Scientist: The target is a DUF192 domain-containing protein from Gammaproteobacteria.

Target sequence: MPLQRNLRYVIVAIISFMTMVSQGYVKHQIEIHRFNQDPIYFKVEIASSPQKMIKGLQDIDYLPLKEGMLFIFKRPKIATFWMKDVRIPIDMIFITKDNVIQQIVTREDIGSLEKTQSTQRVSYVLEVNGGLSKQLGIEVGNKVKI

Starting minibinder sequence: MSDEDKIYEKIFYDLLDEYVELQDSDDEEDRRLRRELIREMLSGAKSERIKYLFERATMLFDDDED

Folding the sequences together gives this model.
Amino acid sequence: MPLQRNLRYVIVAIISFMTMVSQGYVKHQIEIHRFNQDPIYFKVEIASSPQKMIKGLQDIDYLPLKEGMLFIFKRPKIATFWMKDVRIPIDMIFITKDNVIQQIVTREDIGSLEKTQSTQRVSYVLEVNGGLSKQLGIEVGNKVKI
Amino acid sequence: MSDEDKIYEKIFYDLLDEYVELQDSDDEEDRRLRRELIREMLSGAKSERIKYLFERATMLFDDDED
Repeated sequence: MPLQRNLRYVIVAIISFMTMVSQGYVKHQIEIHRFNQDPIYFKVEIASSPQKMIKGLQDIDYLPLKEGMLFIFKRPKIATFWMKDVRIPIDMIFITKDNVIQQIVTREDIGSLEKTQSTQRVSYVLEVNGGLSKQLGIEVGNKVKI
Repeated sequence: MSDEDKIYEKIFYDLLDEYVELQDSDDEEDRRLRRELIREMLSGAKSERIKYLFERATMLFDDDED
């Protein structure tokens, strides 16, 4: 069917946007909807390119309190993360394709090779400062607007 | 990072980008190509840096992980 011309423009636009976002030029805002409380907002760098996802938050000494990195997987998967070359404590927040937080793991073991693996397939992982989820009342079951 | 490390890293990421592009396909030839890309990334892994990148890539992108 002759939708190929429109599809080509859509594909090019998507690729251009993902390239710009994957290079960290644009920070995206996400919302976490807590139970019986006002939403919490984070400004995140998007990690969707292989290189950005591999680098992650390695080698930084400081992450602003309401900032983080959002890892985006092309399809739901069992996600595996570690603390190698990570110099700050991290909360790893695992989010399903339906935008629900299914798992939160706090890692304070800076530089560790121990692996954290999601217990279900996820489409996103949000990394923020370690301990912040507990401090802000972010819980499994909270919905995330991405 | 040395110039040599940058060259090997670029080759690794070029291969990984191709691998990731093929992940949505169930086509048998694309499955075979993905396996060849994995072998190529691994066969070039003489340095600890590339071995590390390969291990990290399997954590992030291999859906059939153990």

Colleague: Every structure and outcome here comes from a prediction model, with no binding measured.

Scientist: With L60A and F61H in helix 3, does the binder hold the target more tightly or more loosely?

Colleague: Far more loosely, by prediction, with no reliable pose. Binder Leu60 rests against target Met53, Ile54 and Phe81, and binder Phe61 against Pro50, Met53 and Ile54. A small alanine and a polar histidine probably cover this greasy patch poorly. The starting design remains the running best.

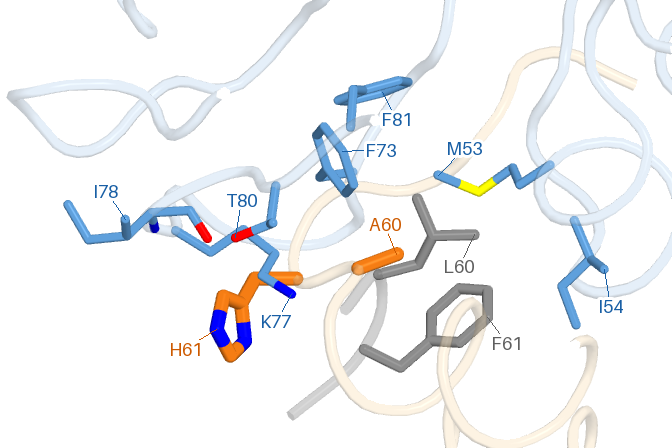
L60A and F61H laid onto the earlier pose near target Met53, Ile54 and Phe81, with old side chains gray, new ones orange and target residues blue. Only one of the repeated predictions is pictured each time, with dashes for its possible hydrogen bonds; the description keeps to bonds found in a majority of the models.

Scientist: Do E55Q and R56K, also in helix 3, strengthen binding?

Colleague: No, predicted binding weakens. Neutral Gln55 keeps Glu55's contact with target Trp82 but loses its salt bridge to Lys115. Lys56 touches target Ile54 and bonds to its backbone, yet gives up Arg56's Trp82 contact and its hydrogen bond to the Thr80 backbone. Either loss could matter.

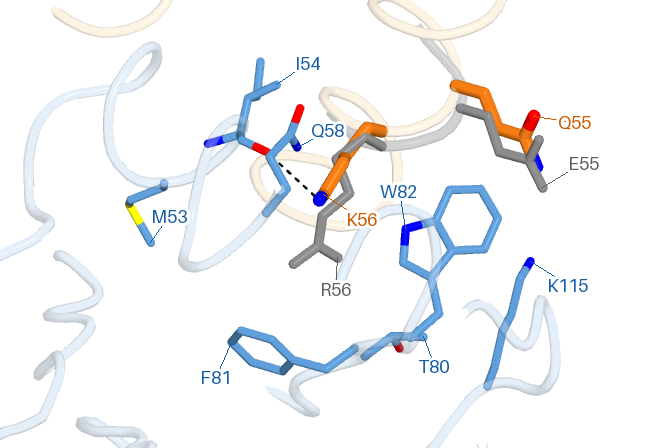
E55Q and R56K beside target Ile54, Thr80, Trp82 and Lys115.

Scientist: Would V20A in helix 1, together with F61Y, mature affinity?

Colleague: No, modelled affinity erodes sharply, and the pose becomes uncertain. Binder Val20 lies against target Pro50 and Lys74, a surface alanine would fill less well. Tyrosine adds a hydroxyl to a ring in nonpolar surroundings. Their effects can't be separated.

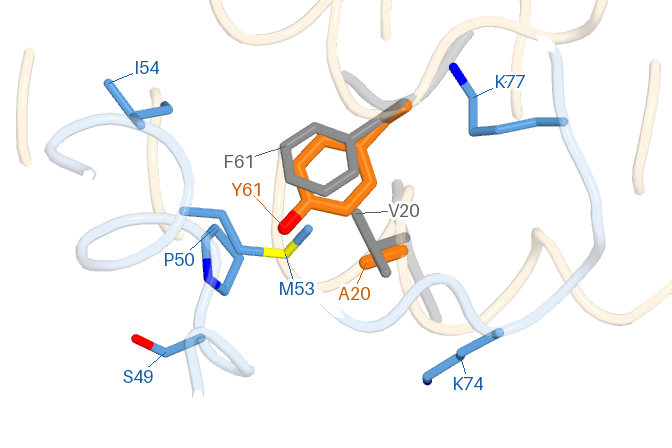
V20A and F61Y near target Pro50, Met53, Ile54 and Lys74.

Scientist: Are Y13H, D24E and T58D tighter or looser than the running best?

Colleague: Much looser in the prediction, which finds no dependable placement. Binder Tyr13, in helix 1, covers target Gln51 and Ile54, and histidine offers a smaller, more polar ring. Asp24, in the binder's following loop, pairs with target Lys74; glutamate keeps the charge but changes the reach. Binder Thr58, in helix 3, has no lasting contact.

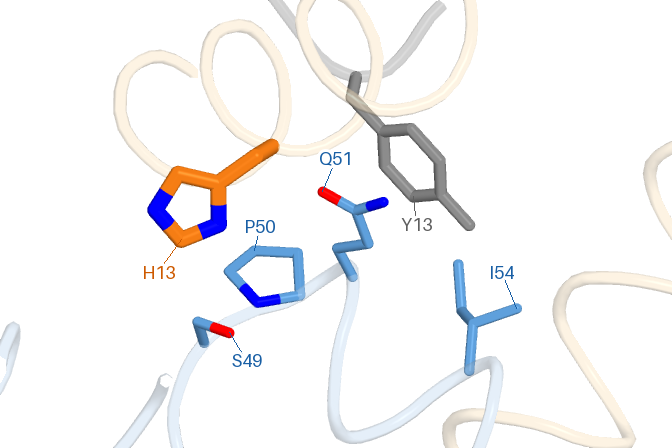
Y13H laid onto the earlier pose by target Gln51 and Ile54.

Scientist: Does pairing Y13E with R56A strengthen binding?

Colleague: No, computed binding is far weaker, with no trustworthy pose. Glutamate would put a charge where the binder's tyrosine meets target Ile54. Alanine removes the long arginine side chain lying across target Ile54 and Trp82. Both helices plausibly lose grip.

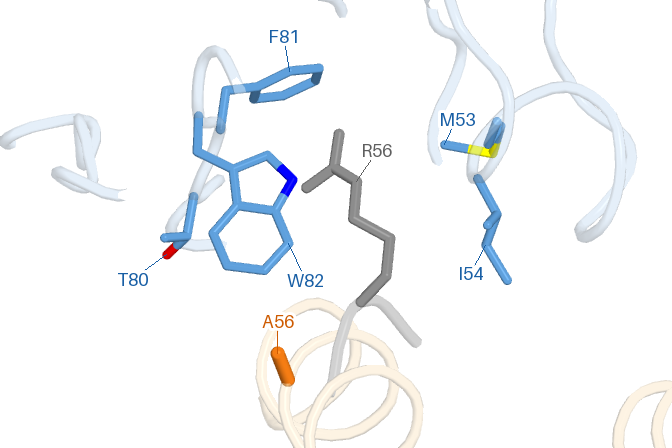
R56A laid onto the earlier pose near target Ile54, Thr80 and Trp82.

Scientist: Do E55R, L60A and F61I count as affinity-maturing?

Colleague: No, predicted affinity falls steeply and the binder has no settled position. Arg55 would face target Lys115 with a like charge in place of a salt bridge. Ala60 and Ile61 stay nonpolar but offer less bulk to target Met53 and Ile54. Any of these could contribute.

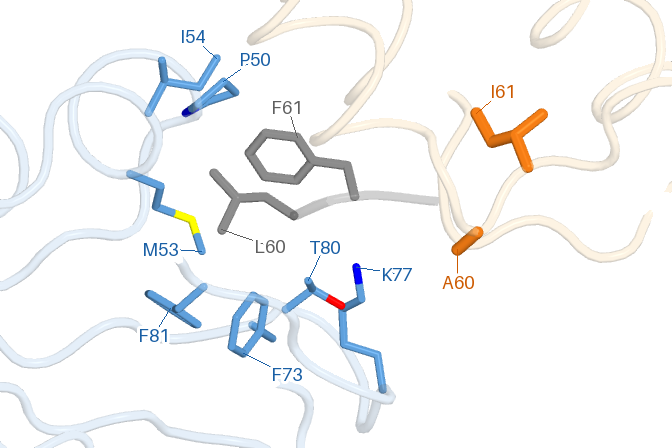
L60A and F61I laid onto the earlier pose by target Pro50, Met53, Ile54 and Phe81.

Scientist: In helix 1, do L16N and D17I tighten or loosen the hold?

Colleague: They are predicted to loosen it greatly, leaving no credible pose. Binder Leu16 sits against target Pro50, which Asp17 only grazes. Proline's nonpolar ring suits leucine better than asparagine, and an isoleucine next door apparently can't compensate.

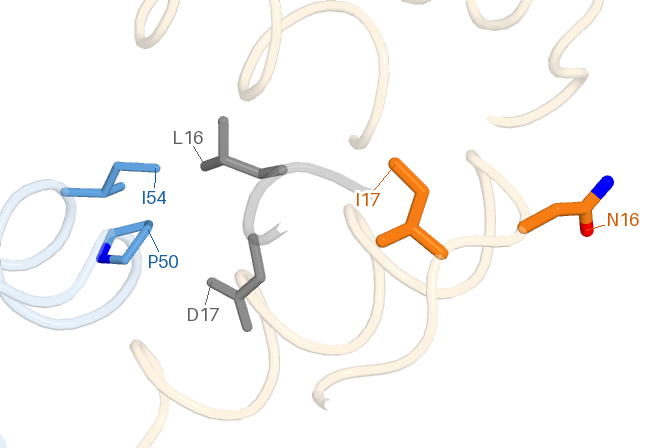
L16N and D17I laid onto the earlier pose near target Pro50 and Ile54.

Scientist: Do Y52E in helix 3 and D62G in the tail strengthen binding?

Colleague: Yes, predicted binding strengthens, and this becomes the running best. Binder Tyr52 hydrogen-bonded to target Gln58 and leaned on Trp82 and Lys84. Glu52 trades the Gln58 and Trp82 contacts for a salt bridge to Lys84, despite the target's negative Asp85 nearby. That pairing may explain the gain, though Gly62, which skims target Lys77 as aspartate did, could help too.

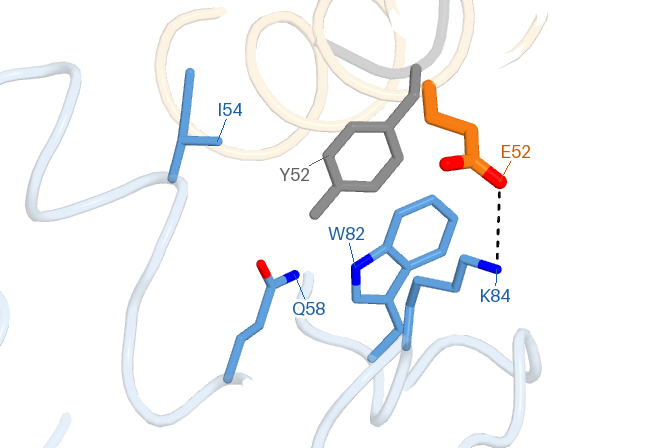
Y52E among target Gln58, Trp82 and Lys84.

Scientist: Would V20T, with A57S in helix 3, mature affinity?

Colleague: No, expected affinity declines. Binder Val20 sits snugly against target Pro50, whereas Thr20 only brushes Pro50 and Lys74. Threonine has valine's shape with a hydroxyl replacing a methyl, so nonpolar character may matter here. Binder position 57 hardly reaches target Ile54 either way.

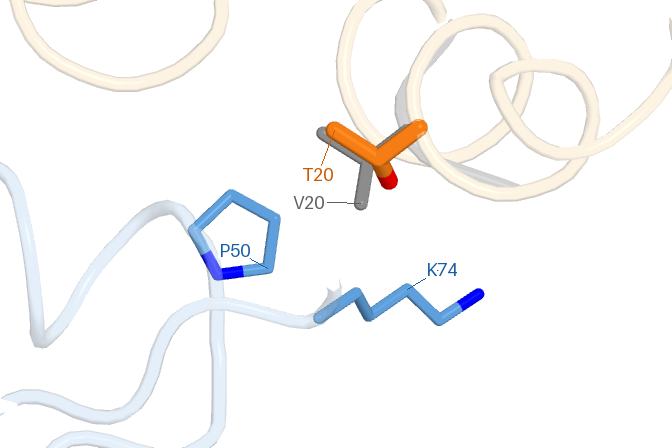
V20T beside target Pro50 and Lys74.

Scientist: Is a variant with M59L and F61Q tighter or looser?

Colleague: Far looser, as modelled, without a convincing pose. Binder Met59, in helix 3, stretches among target Thr80, Phe81, Trp82 and Lys115, and its backbone bonds to Lys77. Branched leucine may fit that space less well, while glutamine takes the aromatic ring away from the target's Pro50, Met53 and Ile54.

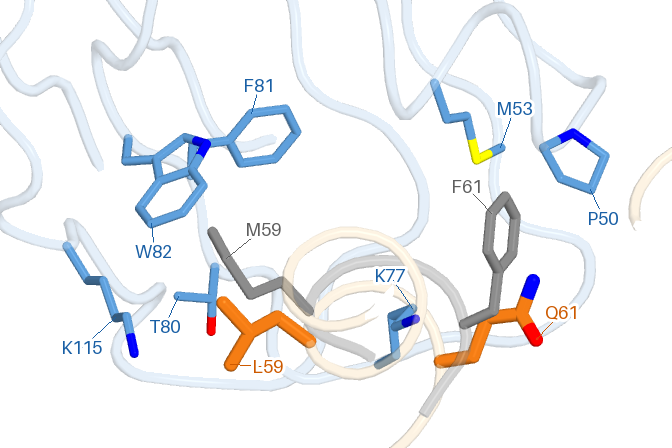
M59L and F61Q near target Pro50, Met53, Phe81 and Trp82.

Scientist: Do E55I and R56L strengthen binding?

Colleague: No, binding is predicted to weaken. Both new side chains still touch target Trp82, Leu56 keeps Ile54, and binder Asp24 gains a backbone hydrogen bond with target Arg75. But the Lys115 salt bridge disappears, as it did with glutamine, suggesting that nonpolar contact alone isn't enough here.

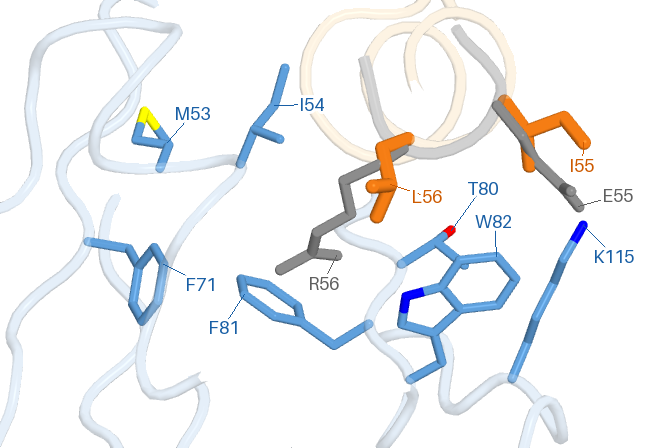
E55I and R56L by target Ile54, Trp82 and Lys115.

Scientist: Would D17N, with E65D in the tail, be affinity-maturing?

Colleague: Yes, computed affinity improves, and both swaps join the running best. Binder Asn17 settles against target Pro50, which aspartate scarcely reached. A neutral amide is probably easier to place beside that ring than a charge. Binder position 65 has no stable contact before or after, though its share isn't isolated.

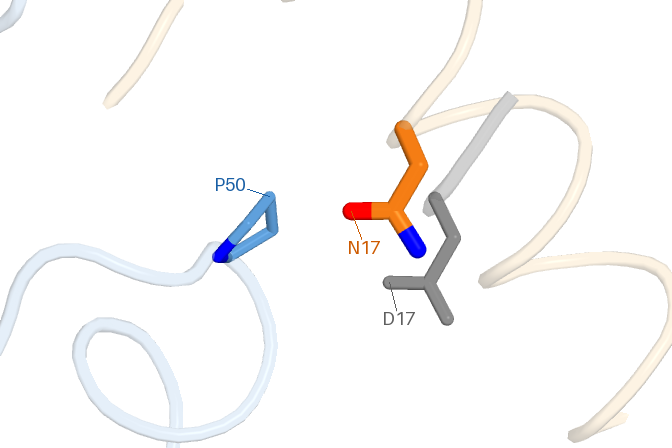
D17N next to target Pro50.

Scientist: Do Y13N, D24T and the helix 2 swap R31K bind more tightly or more loosely?

Colleague: Much more loosely, the model predicts. Binder Asn13 keeps target Gln51 but loses Ile54. Thr24 exchanges the salt bridge with target Lys74 for close contact with Lys74 and Arg75, and binder position 31 stays off the interface. New hydrogen bonds, from binder Asn17 to target Gln51 and binder Asp64 to the target's Ile78 backbone, don't rescue it.

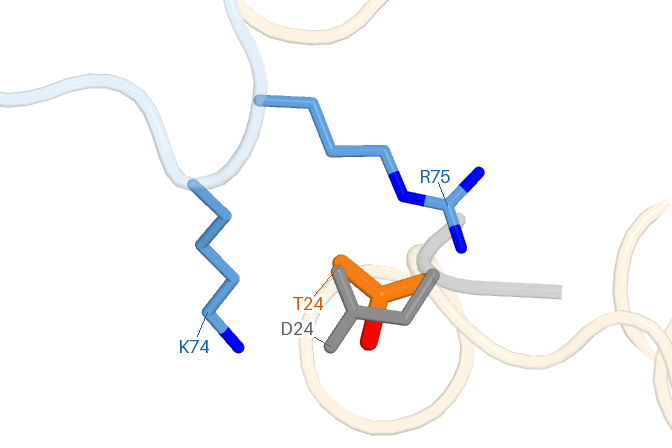
D24T beside target Lys74 and Arg75.

Scientist: Does Y13N strengthen binding alongside D24P and R32E?

Colleague: No, modelled binding is far weaker and no pose holds up. The tyrosine ring over target Ile54 is gone again. Pro24 cannot form a salt bridge with target Lys74, and it stiffens the binder's loop. Binder Arg32, in helix 2, had no regular target partner, so contacts say little about that swap.

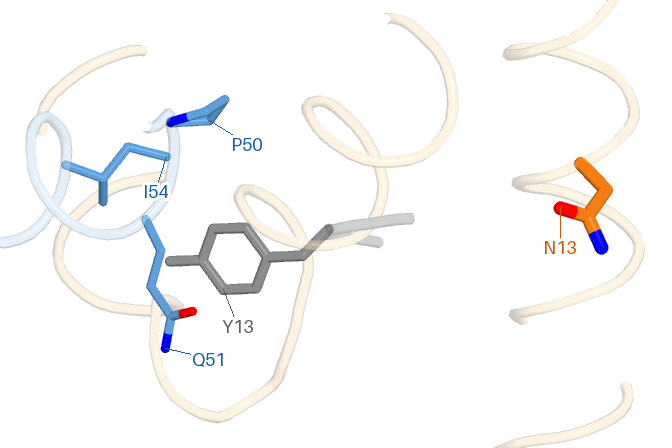
Y13N laid onto the earlier pose near target Pro50, Gln51 and Ile54.

Scientist: Do N17Q and the loop swap D26E mature affinity?

Colleague: No, predicted affinity slips. Binder Gln17 still meets target Pro50, but Glu26 loses the salt bridge Asp26 made with target Arg75, and binder Phe61 comes away from target Ile54. Both swaps only add a methylene, so length seems to matter even when the chemistry is kept.

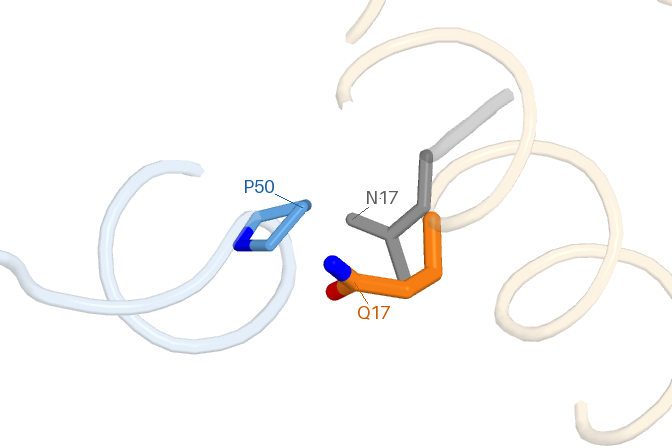
N17Q next to target Pro50.

Scientist: Is the binder tighter or looser with I11K, D24T and I38V?

Colleague: Tighter, by prediction, and this is the new running best. Binder Thr24 gives up the salt bridge but nestles against target Lys74 and makes a backbone hydrogen bond with Arg75. Binder positions 11 and 38, in helices 1 and 2, stay clear of the target, so contacts can't show their part. D24T also appeared in an earlier step that fared much worse, which points suspicion there toward Y13N.

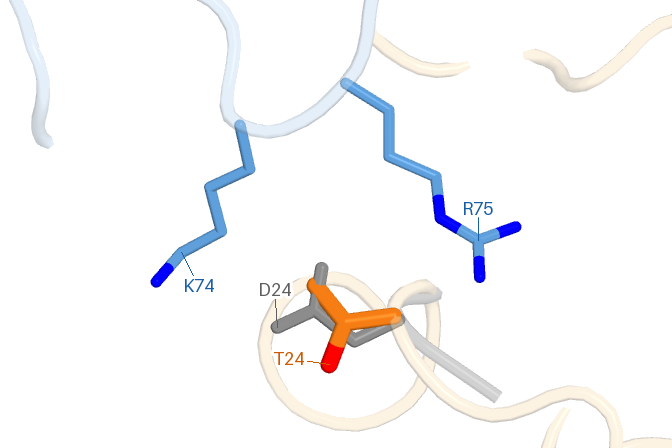
D24T with target Lys74 and Arg75.

Scientist: Do E4Q and E9F in helix 1, plus L53N in helix 3, strengthen binding?

Colleague: No, expected binding weakens greatly. Binder positions 4 and 9 make no lasting target contact, and 53 only grazes target Ile54 as either residue. Binder Arg56 does lose a salt bridge to target Asp85 that it has in the running best. Leucine may help support the binder's helices, but the contacts don't fully explain so large a drop.

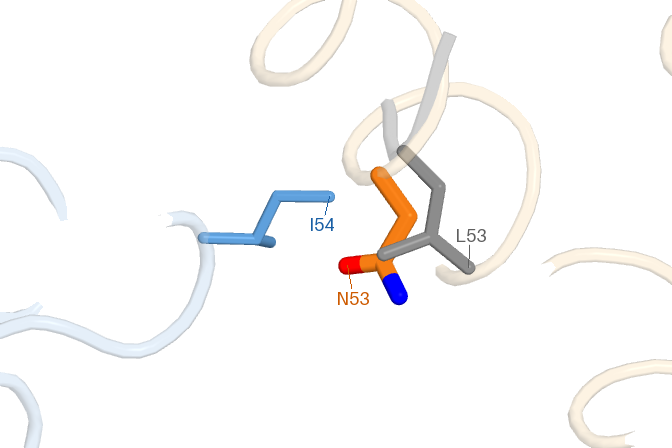
L53N near target Ile54.

Scientist: Would L53N mature affinity with Y8N and Q23S, both in helix 1?

Colleague: No, computed affinity erodes. Binder Ser23 loses Gln23's backbone hydrogen bond with target Arg75, while position 8 stays away from the target. Binder Asn53 now presses against target Ile54, and binder Arg56 and Asp64 gain hydrogen bonds to target Gln58 and the Ile78 backbone. Added contacts evidently don't guarantee a better prediction.

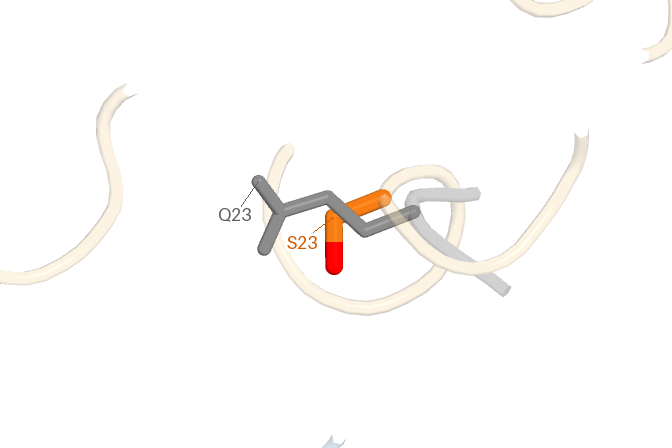
Q23S, with no target residue close enough to be drawn.

Scientist: Do S25K in the loop and L60D make binding tighter or looser?

Colleague: Far looser in the prediction, with no reliable placement. Binder Leu60 fits among target Met53, Ile54, Phe73 and Phe81, where burying aspartate's charge should be costly. Lys25 would also bring a positive charge near target Arg75, which serine just brushed.

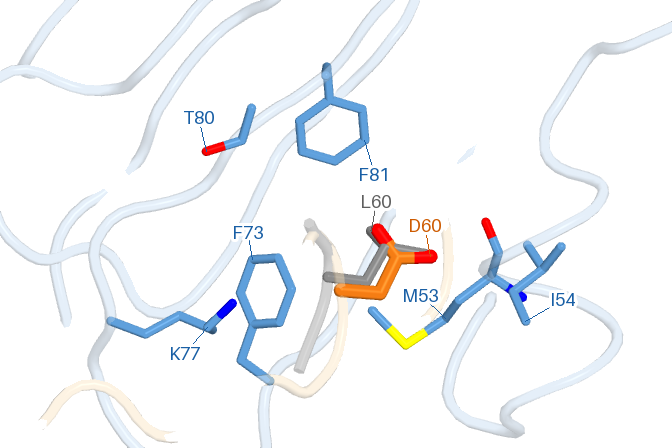
L60D laid onto the earlier pose among target Met53, Ile54, Phe73 and Phe81.

Scientist: Which design comes out best overall?

Colleague: The one carrying I11K, D17N, D24T, I38V, Y52E, D62G and E65D. It is predicted to bind far better than the start, with a confidently modelled interface.

Final sequence: MSDEDKIYEKKFYDLLNEYVELQTSDDEEDRRLRRELVREMLSGAKSERIKELFERATMLFGDDDD

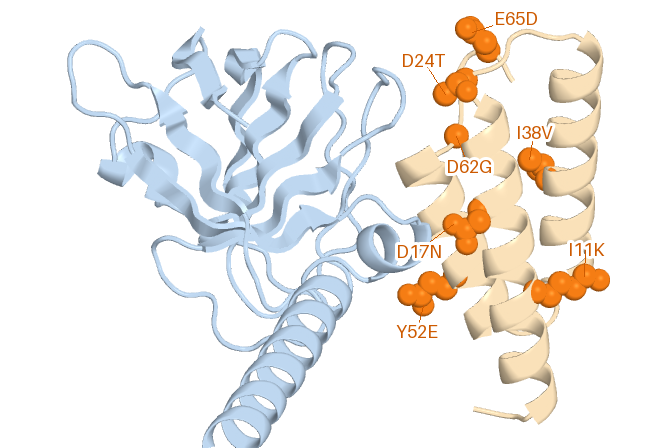
The whole final complex, with the target pale blue, the binder pale orange and side chains that differ from the start as orange spheres.

Scientist: What does this target want from a binder?

Colleague: The predictions favor a nonpolar center, although the swaps came in groups, so each position's role is inferred. Binder Leu60 and Phe61 cover the target patch of Pro50, Met53, Ile54, Phe73 and Phe81, and flexible Met59 reaches Phe81 and Trp82. From helix 1, aromatic Tyr13 covers target Ile54, while aliphatic Leu16 and Val20 and neutral Asn17 meet Pro50.

Around that center, they favor complementary charges: binder Glu21 with target Lys74, Asp26 with Arg75, Glu52 with Lys84, Glu55 with Lys115, Asp64 with Arg121, and Arg56 with Asp85 while it lies across Ile54 and Trp82. Binder Gln23 and Thr24 add backbone hydrogen bonds with target Arg75.

They argue against shrinking the central side chains or making them polar, removing the charges at binder positions 55 and 56, lengthening Asp26, and replacing Leu53 with asparagine.